# Substitutions in a minibinder against a DUF3168 domain-containing protein

A helical proline, flanked by two leucines, marked the binding site on this DUF3168 domain-containing protein from Oscillospiraceae. Beside this nonpolar patch, a strand offered backbone hydrogen-bonding groups to a 64-residue minibinder. All structures and binding effects described here came from computation, not measurement.

Target sequence: MTSLFDLRQQLAVYLLPLLGECEILYSMPTVRRPLAAGVTTLVLNDHSVKRSEDTLPGSRPLLLEVGLRLTALHRDSMEAVETLTDAITTLTLRGDFPCGVAGLEWAEIGFDRGCGAFARRGLLTVYCELWEPPEEEEEA

Starting binder sequence: SETESRFELTLKGVTVRIVLTTSDDGIRLKLDYEFDSERARANFPANRREIAAAIAEVILEVLQ

Folding the sequences together gives this model.
């Protein structure tokens, strides 16, 4: 079984050595943890889960589609945001990406007044396997 | 609170010094590369992905 928190950590560990000087957060910057100046930041926000439509009921392991909400941020540079999201896009197309990619969508780059930064939101949909408890426990 | 971990690996003539900072809120990675030769430096772009994969493996082992 893979925890969905483990999925975000797995993705972060894959991306960080490849993205250079990038910080990964698991939630949006706040007053207590403001966005660092001069650093390109990727937020791996909340996720959504649904059963893959390609999976028959009762299939093992359970195949899920996990939607990972992404936000790319930089206080001063729209170009830094664009560069980060282009790099992520390129990496999701490679055969060594740690999970199967069902899709990737990026919104327009804008300015997020809440964190004072250029921002681009995205949705990365990946396949994830979830192992259910053994069926022999249910036979009783 | 933040936890800082330091590691080093050598691969393809490149020594990578790794500083990993983790917390409940995120993860940062600082990488410092040292090249054994001009050939190693010239080859680094072609080897970058293999070196990145090795870094990721070390990080995962440490986090477990």
């Amino acid at each position: 079984m893979t925890s969905l928190f483990d999925l975000r950590q797995q993705l972060a560990v894959y991306l960080l050595p490849l993205l250079g000087e990038c910080e990964i957060l698991y939630s949006m910057p706040t007053v207590r943890r403001p966005l660092a100046a001069g650093v390109t930041t990727l937020v791996l926000n909340d996720h959504s889960v649904k059963r893959s439509e390609d999976t028959l009921p009762g299939s093992r392991p359970l195949l899920l589609e996990v939607g990972l909400r992404l936000t790319a941020l930089h206080r001063d540079s729209m170009e830094a945001v664009e560069t980060l999201t282009d790099a992520i896009t390129t990496l999701t197309l490679r055969g060594d990406f740690p999970c199967g990619v069902a899709g990737l969508e990026w919104a327009e780059i804008g300015f997020d007044r809440g964190c004072g930064a250029f921002a681009r939101r995205g949705l990365l949909t990946v396949y994830c396997e979830l192992w259910e408890p053994p069926e022999e426990e249910e036979e009783a | 609170s933040e936890t800082e971990s330091r590691f080093e690996l050598t691969l393809k003539g490149v020594t990578v010094r790794i500083v990993l900072t983790t917390s409940d809120d995120g993860i940062r990675l600082k990488l410092d590369y040292e090249f054994d030769s001009e050939r190693a430096r010239a080859n680094f772009p072609a080897n970058r992905r293999e070196i990145a994969a090795a870094i990721a493996e070390v990080i995962l082992e440490v986090l477990q």

In the starting model, the binder's second helix laid Ala52, Ile55, Ala56, Ile59, Leu60 and Leu63 across target Gln9, Val13, Pro17 and Leu18. Binder Asp25 and Ile27 made backbone hydrogen bonds with target Tyr26 and Ile24, while binder Asp25, Arg28 and Arg49 formed salt bridges with target Arg33, Glu23 and Asp96, respectively. Each mutant was built on and compared with the reference, the best design up to that point.

## G26M/I27Y

The predicted affinity of G26M/I27Y was far below that of the starting design. In the binder's loop, Gly26 had grazed target Ile24, Leu25 and Tyr26, and Ile27 had rested against target Leu16 and Ile24. The mutant could not be placed reliably, perhaps because two larger side chains crowded this close approach.

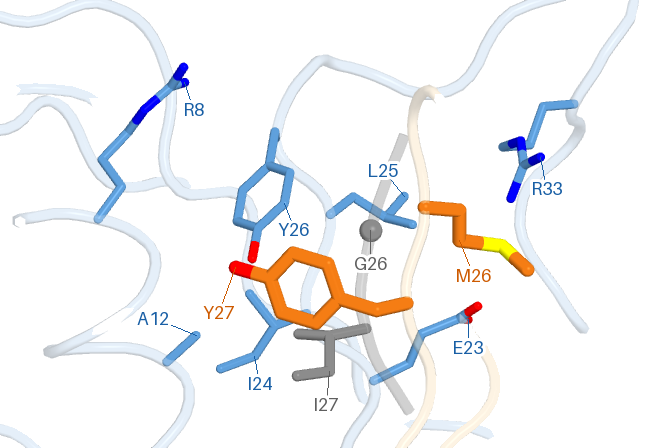
G26M/I27Y laid onto the reference pose near target Ile24, Leu25 and Tyr26, with old side chains gray, new ones orange and target residues blue. Dashes in these pictures mark polar contacts in a single prediction; a bond that most other predictions lack is treated as absent in the text.

## L31V/L63A

Carrying L31V/L63A, the binder was predicted to bind much worse than the reference. Its Leu31 had only brushed target Pro17, whereas Leu63 had leaned on target Gln9. No dependable complex emerged. Shortening both leucines may have removed packing at the interface or within the binder.

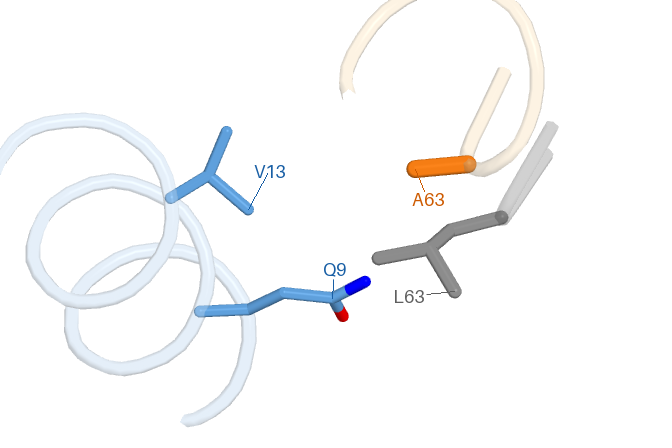
L63A beside target Gln9 and Val13.

## I27L/L31Q

I27L/L31Q was a computed gain for binding and became the reference. Binder Leu27 kept the contact with target Leu16 and the backbone bond to Ile24, but no longer packed against Ile24. Binder Gln31 turned a marginal contact with target Pro17 into packing and a hydrogen bond to its backbone. Glutamine's amide can donate a bond that a leucine side chain cannot, a plausible benefit, although neither substitution was tested alone.

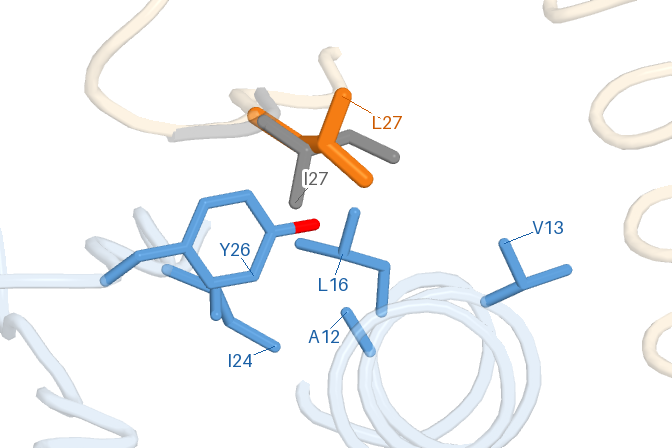
I27L among target Leu16, Ile24 and Tyr26.

## K30I/A52L

K30I/A52L was expected to strongly disfavor complex formation. Binder Lys30 had made scant contact with target Glu21, while Ala52 had nestled against target Pro17 and Leu18. The mutant's placement was uncertain; leucine may have been too large for a space that suited a methyl group.

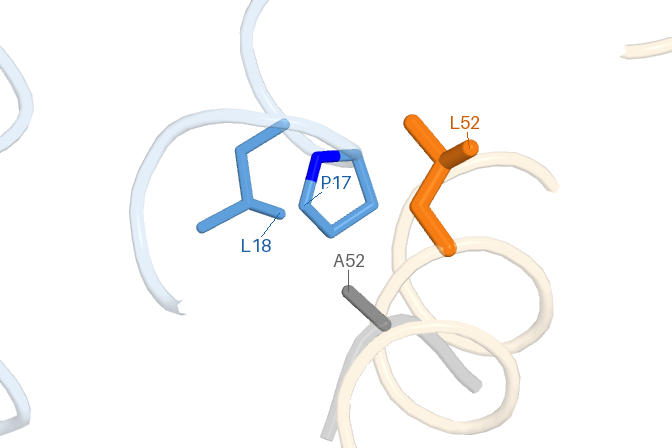
A52L beside target Pro17 and Leu18.

## D25E/D32E

The modelled affinity of D25E/D32E was about that of the reference, which was retained. Binder Glu25 preserved the backbone bond to target Tyr26 and the packing and salt bridge with Arg33, so the longer acid apparently served equally well. Binder position 32 had no persistent target contact with either side chain.

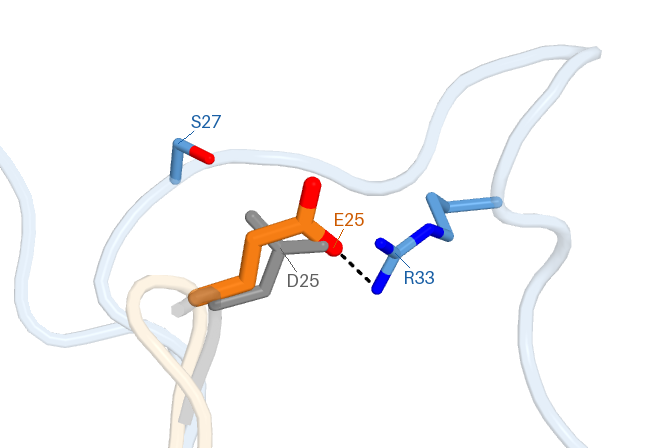
D25E near target Ser27 and Arg33.

## L27M/A56Q

With L27M/A56Q, the binder was predicted to bind far more weakly than the reference. Its Leu27 had lain against target Leu16, and Ala56 against target Val13. No convincing arrangement was found. A larger, polar glutamine might fit poorly against valine, but this pair could not separate the two effects.

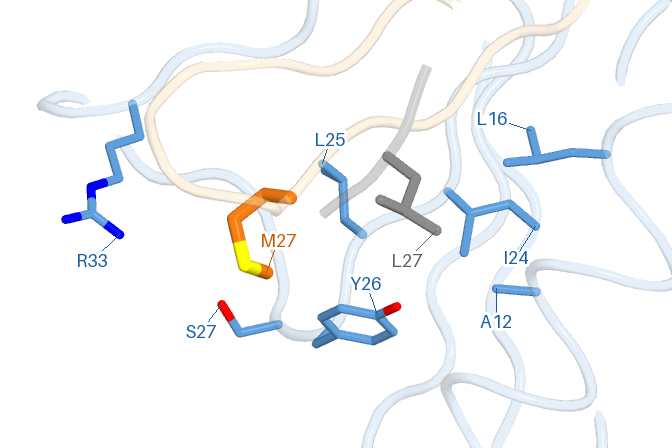
L27M laid onto the reference pose near target Ala12, Leu16 and Ile24.

## I59Q/L63F

I59Q/L63F was a large predicted loss for binding. On the binder's second helix, Ile59 had covered target Val13 and Leu63 had met target Gln9. The mutant lacked a trustworthy pose, possibly because added polarity at one position or a rigid ring at the other spoiled the helix's fit.

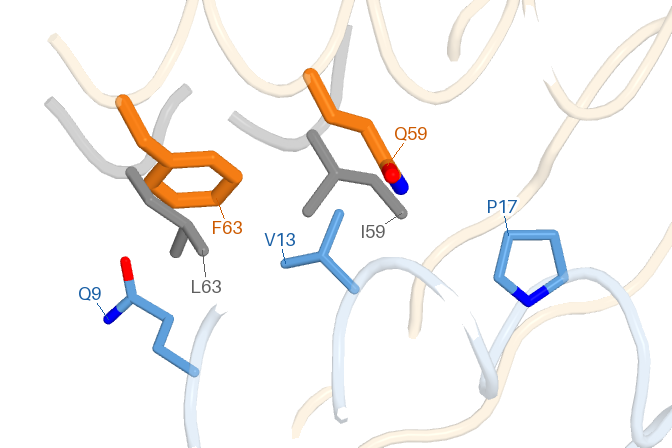
I59Q/L63F laid onto the reference pose beside target Gln9, Val13 and Pro17.

## R28N/R48P

In the calculations, R28N/R48P strongly disfavored complex formation. Binder Arg28 had paired with target Glu23, and Arg48 had packed against target Leu18 and hydrogen-bonded to its backbone. The mutant complex was unresolved. Asparagine lacks arginine's charge, and proline donates no hydrogen bond and restricts the backbone, so either could have contributed.

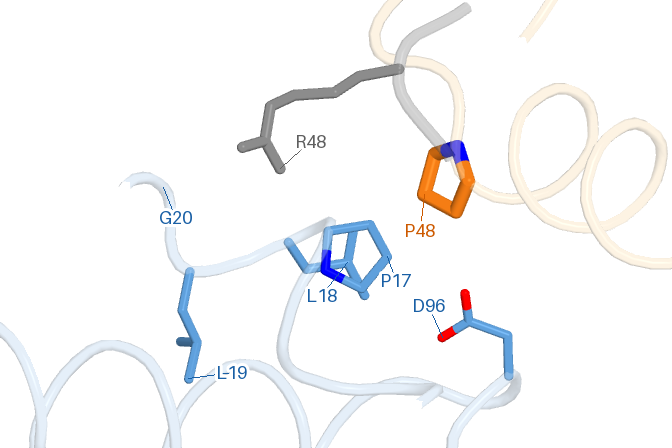
R48P laid onto the reference pose near target Pro17, Leu18 and Gly20.

## D25E/A52L

The computed affinity of D25E/A52L was far lower than that of the reference. Binder Asp25 had engaged target Tyr26 and Arg33, and Ala52 target Pro17 and Leu18; the mutant's contacts could not be assigned. Because Glu25 had been tolerated earlier and Leu52 had now featured in two large losses, crowding at position 52 was the likelier cause.

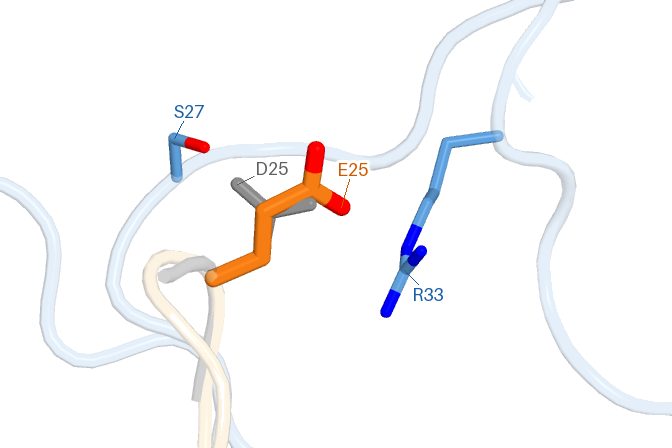
D25E with target Ser27 and Arg33.

## V19I/A40V

Carrying V19I/A40V, the binder was expected to bind much worse than the reference. Neither Val19, in its second strand, nor Ala40, in its first helix, had steadily touched the target, and the mutant gave no reliable pose. Contacts did not explain the result, though the extra bulk may have disturbed the binder's fold.

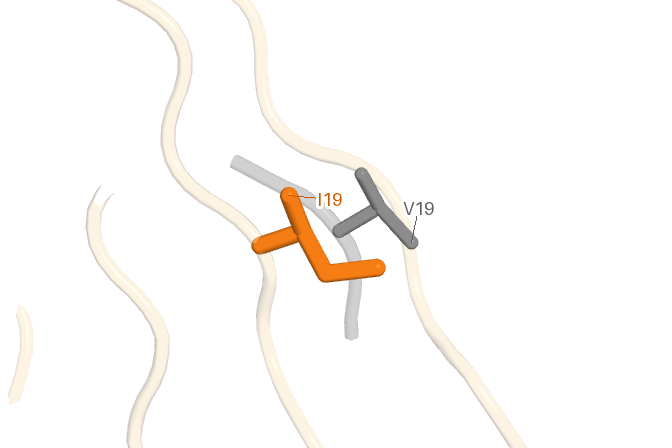
V19I, with no target residue close enough to be drawn.

## D25I/G26A

D25I/G26A was a large loss for modelled binding. Binder Asp25 had formed a salt bridge with target Arg33, and Gly26 had skimmed target Ile24 to Tyr26. No credible complex was obtained. Isoleucine removed the charge, and alanine may have hindered a loop conformation available to glycine.

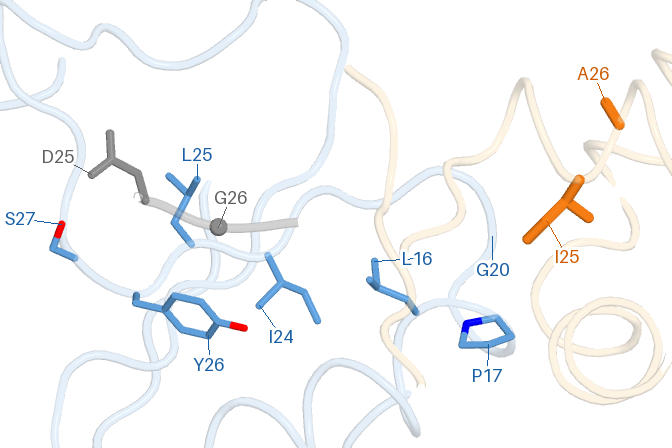
D25I/G26A laid onto the reference pose near target Ile24, Leu25 and Tyr26.

## L27M/Q31N

L27M/Q31N was predicted to leave complex formation essentially unaffected and was not carried forward. Binder Met27 kept the contacts with target Leu16 and Ile24 and also reached Ala12. The shorter binder Asn31 lost the bond to target Pro17 and merely grazed Glu21, so a gain and a loss may have cancelled. Tolerance of Met27 also cast suspicion on A56Q in the earlier pair.

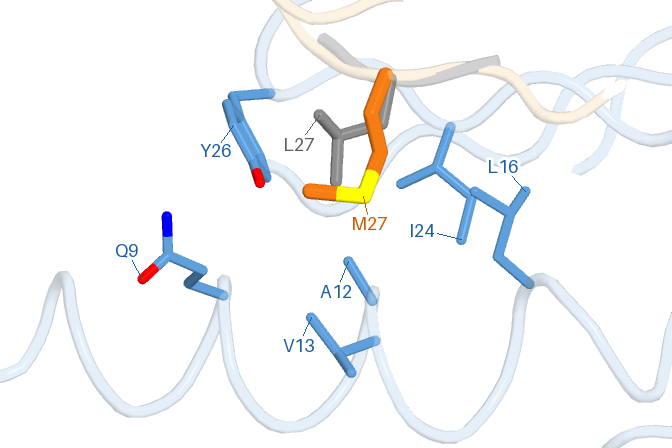
L27M among target Ala12, Leu16 and Ile24.

## L27T/R48F

The predicted affinity of L27T/R48F fell far below that of the reference. Binder Leu27 had contacted target Leu16, and Arg48 had bonded to the backbone of target Leu18. The mutant's position was poorly defined. Threonine offers less nonpolar surface and phenylalanine has no side-chain donor; either might have mattered.

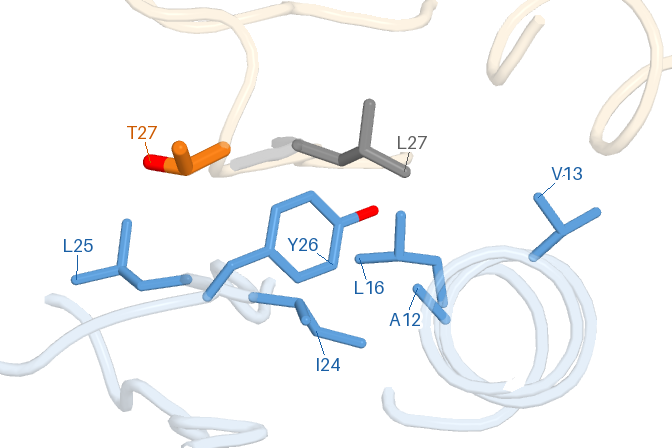
L27T laid onto the reference pose near target Leu16, Ile24 and Tyr26.

## S5H/I55V

Carrying S5H/I55V, the binder was predicted to bind far better than the reference and replaced it. Its position 5 still had no steady target contact, and Val55, like Ile55, rested on target Pro17, but the pose shifted. Binder Leu27 took over the backbone bond to target Tyr26 from Asp25, Leu29 gained one to target Ile24, and Arg28 reached target Leu25. Packing of binder Asp25 on target Arg33, and of Leu27 on target Leu16, was lost. The smaller valine may have let the strands pair in a new register, although its effect was not separated from that of His5.

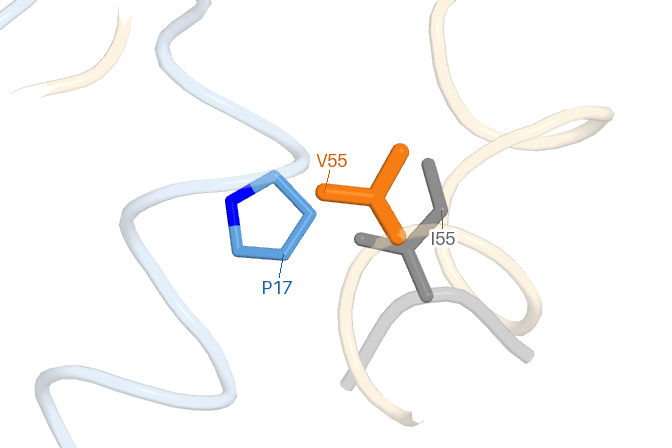
I55V beside target Pro17.

## V55A/L63I

V55A/L63I was a large computed loss for binding. Binder Ala55 scarcely reached target Pro17, while Ile63 maintained the contact with target Gln9. Binder Gln31 and Tyr33 gained contacts with Pro17, but Gln31 lost its hydrogen bonds to the target backbone at Leu16 and Gly20. Alanine was perhaps too small to cover the proline, though Ile63 could also have contributed.

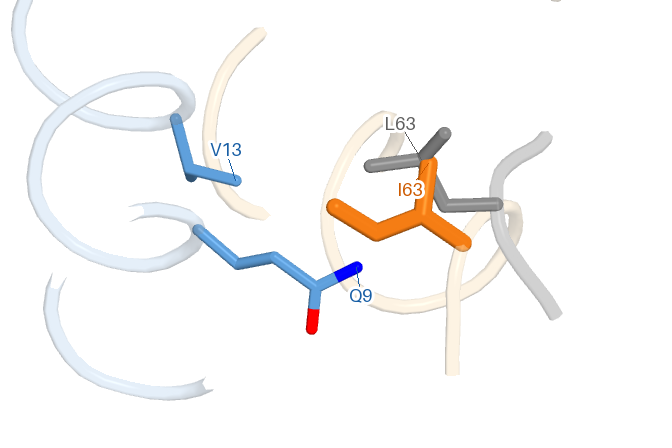
L63I beside target Gln9 and Val13.

## D25E/L60E

D25E/L60E was expected to disfavor complex formation. Binder Glu60 largely gave up leucine's contact with target Val13, and the pose slid back toward the earlier register. Binder Glu25 kept the salt bridge to target Arg33 and reclaimed the backbone bond to Tyr26, while binder Leu29 lost its bond to target Ile24. A charge facing valine seemed the likelier liability, although Glu25 had been tolerated only in the earlier pose.

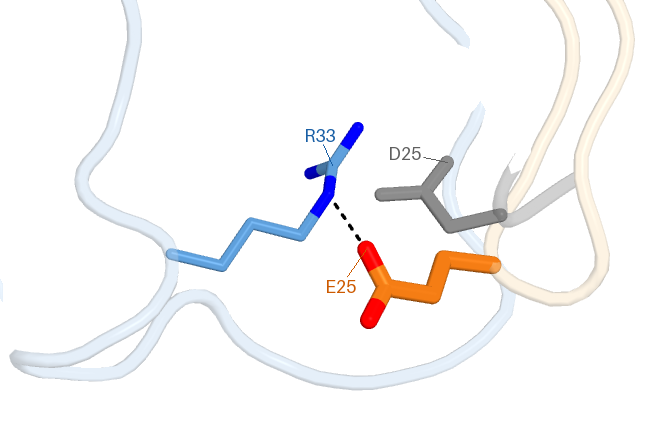
D25E near target Arg33, with the old binder laid onto the new pose.

## L29M/A52V

The modelled affinity of L29M/A52V was far lower than that of the reference. Binder Leu29 had packed against target Leu16 and paired with the Ile24 backbone, and binder Ala52 had adjoined target Leu18. The mutant could not be placed with confidence. This again suggested little room at position 52, without excluding an effect of Met29.

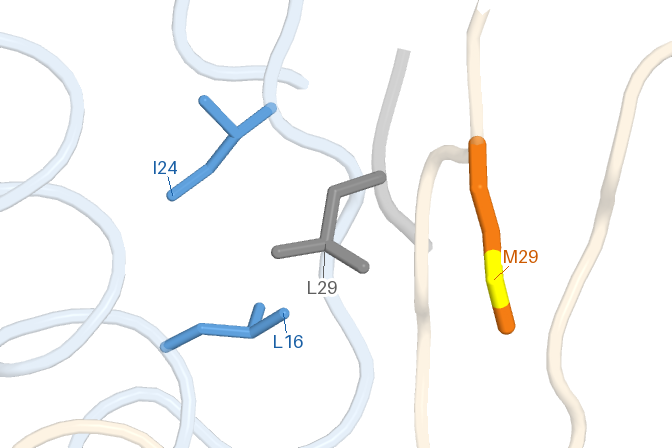
L29M laid onto the reference pose beside target Leu16 and Ile24.

## L27R/L29R

With L27R/L29R, the binder was predicted to bind much worse than the reference. Its two leucines had covered target Tyr26 and Leu16 and made backbone bonds to Tyr26 and Ile24. No well-defined complex remained, plausibly because long, charged side chains were costly to bury against this largely nonpolar surface.

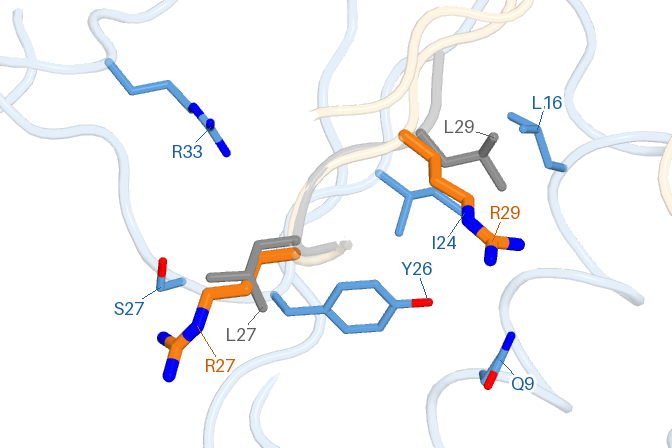
L27R/L29R laid onto the reference pose near target Leu16, Ile24, Tyr26 and Arg33.

## K30V/Y33F

K30V/Y33F was a predicted loss for binding. Binder Lys30 had lain against target Glu23 and Val39, and Tyr33 against target Gly20 and Glu21, with a backbone hydrogen bond to the latter. Neither replacement held a steady contact. The pose shifted, and binder Leu27 and Leu29 lost their backbone bonds to target Tyr26 and Ile24, although binder Glu2 gained a salt bridge with target Arg33. Lysine's reach and charge, or tyrosine's hydroxyl, may have helped hold the newer register.

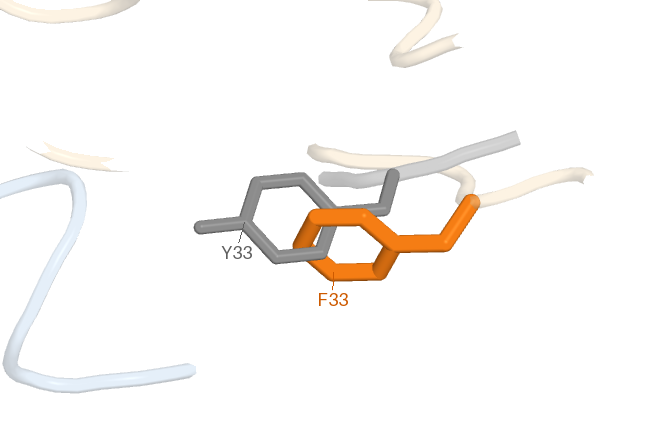
Y33F, with the old binder laid onto the new pose and no target residue close enough to be drawn.

## S5H/I27L/L31Q/I55V

The best design overall carried S5H/I27L/L31Q/I55V. It gave a confidently modelled interface and was predicted to bind far better than the starting design.

Final binder sequence: SETEHRFELTLKGVTVRIVLTTSDDGLRLKQDYEFDSERARANFPANRREIAAAVAEVILEVLQ

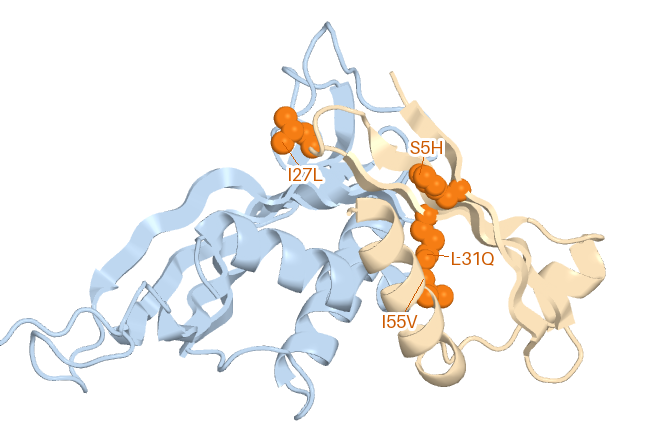
The final complex, with the target pale blue, the binder pale orange and side chains that differ from the start as orange spheres.

The predictions favored a binder that paired its backbone with target Cys22, Ile24 and Tyr26 through positions 31, 29 and 27. Nonpolar side chains suited 27 and 29, and glutamine at 31 reached the target backbone at Leu16 and Gly20, with binder Lys30 and Tyr33 extending the contact. Against the target helix, they favored closely sized nonpolar residues: alanine at 52 on Leu18, valine at 55 on Pro17, and larger aliphatic side chains at 59, 60 and 63. Salt bridges joined binder Asp25, Arg28, Arg41 and Arg49 to target Arg33, Glu23, Glu21 and Asp96, respectively.

The predictions disfavored mutants that enlarged binder Gly26, Ala52 or Ala56, placed polar groups against the target's nonpolar patch, replaced binder Arg28 or Arg48, or added bulk at binder positions 19 and 40. Because every mutant carried two substitutions, these single-position preferences remained inferences.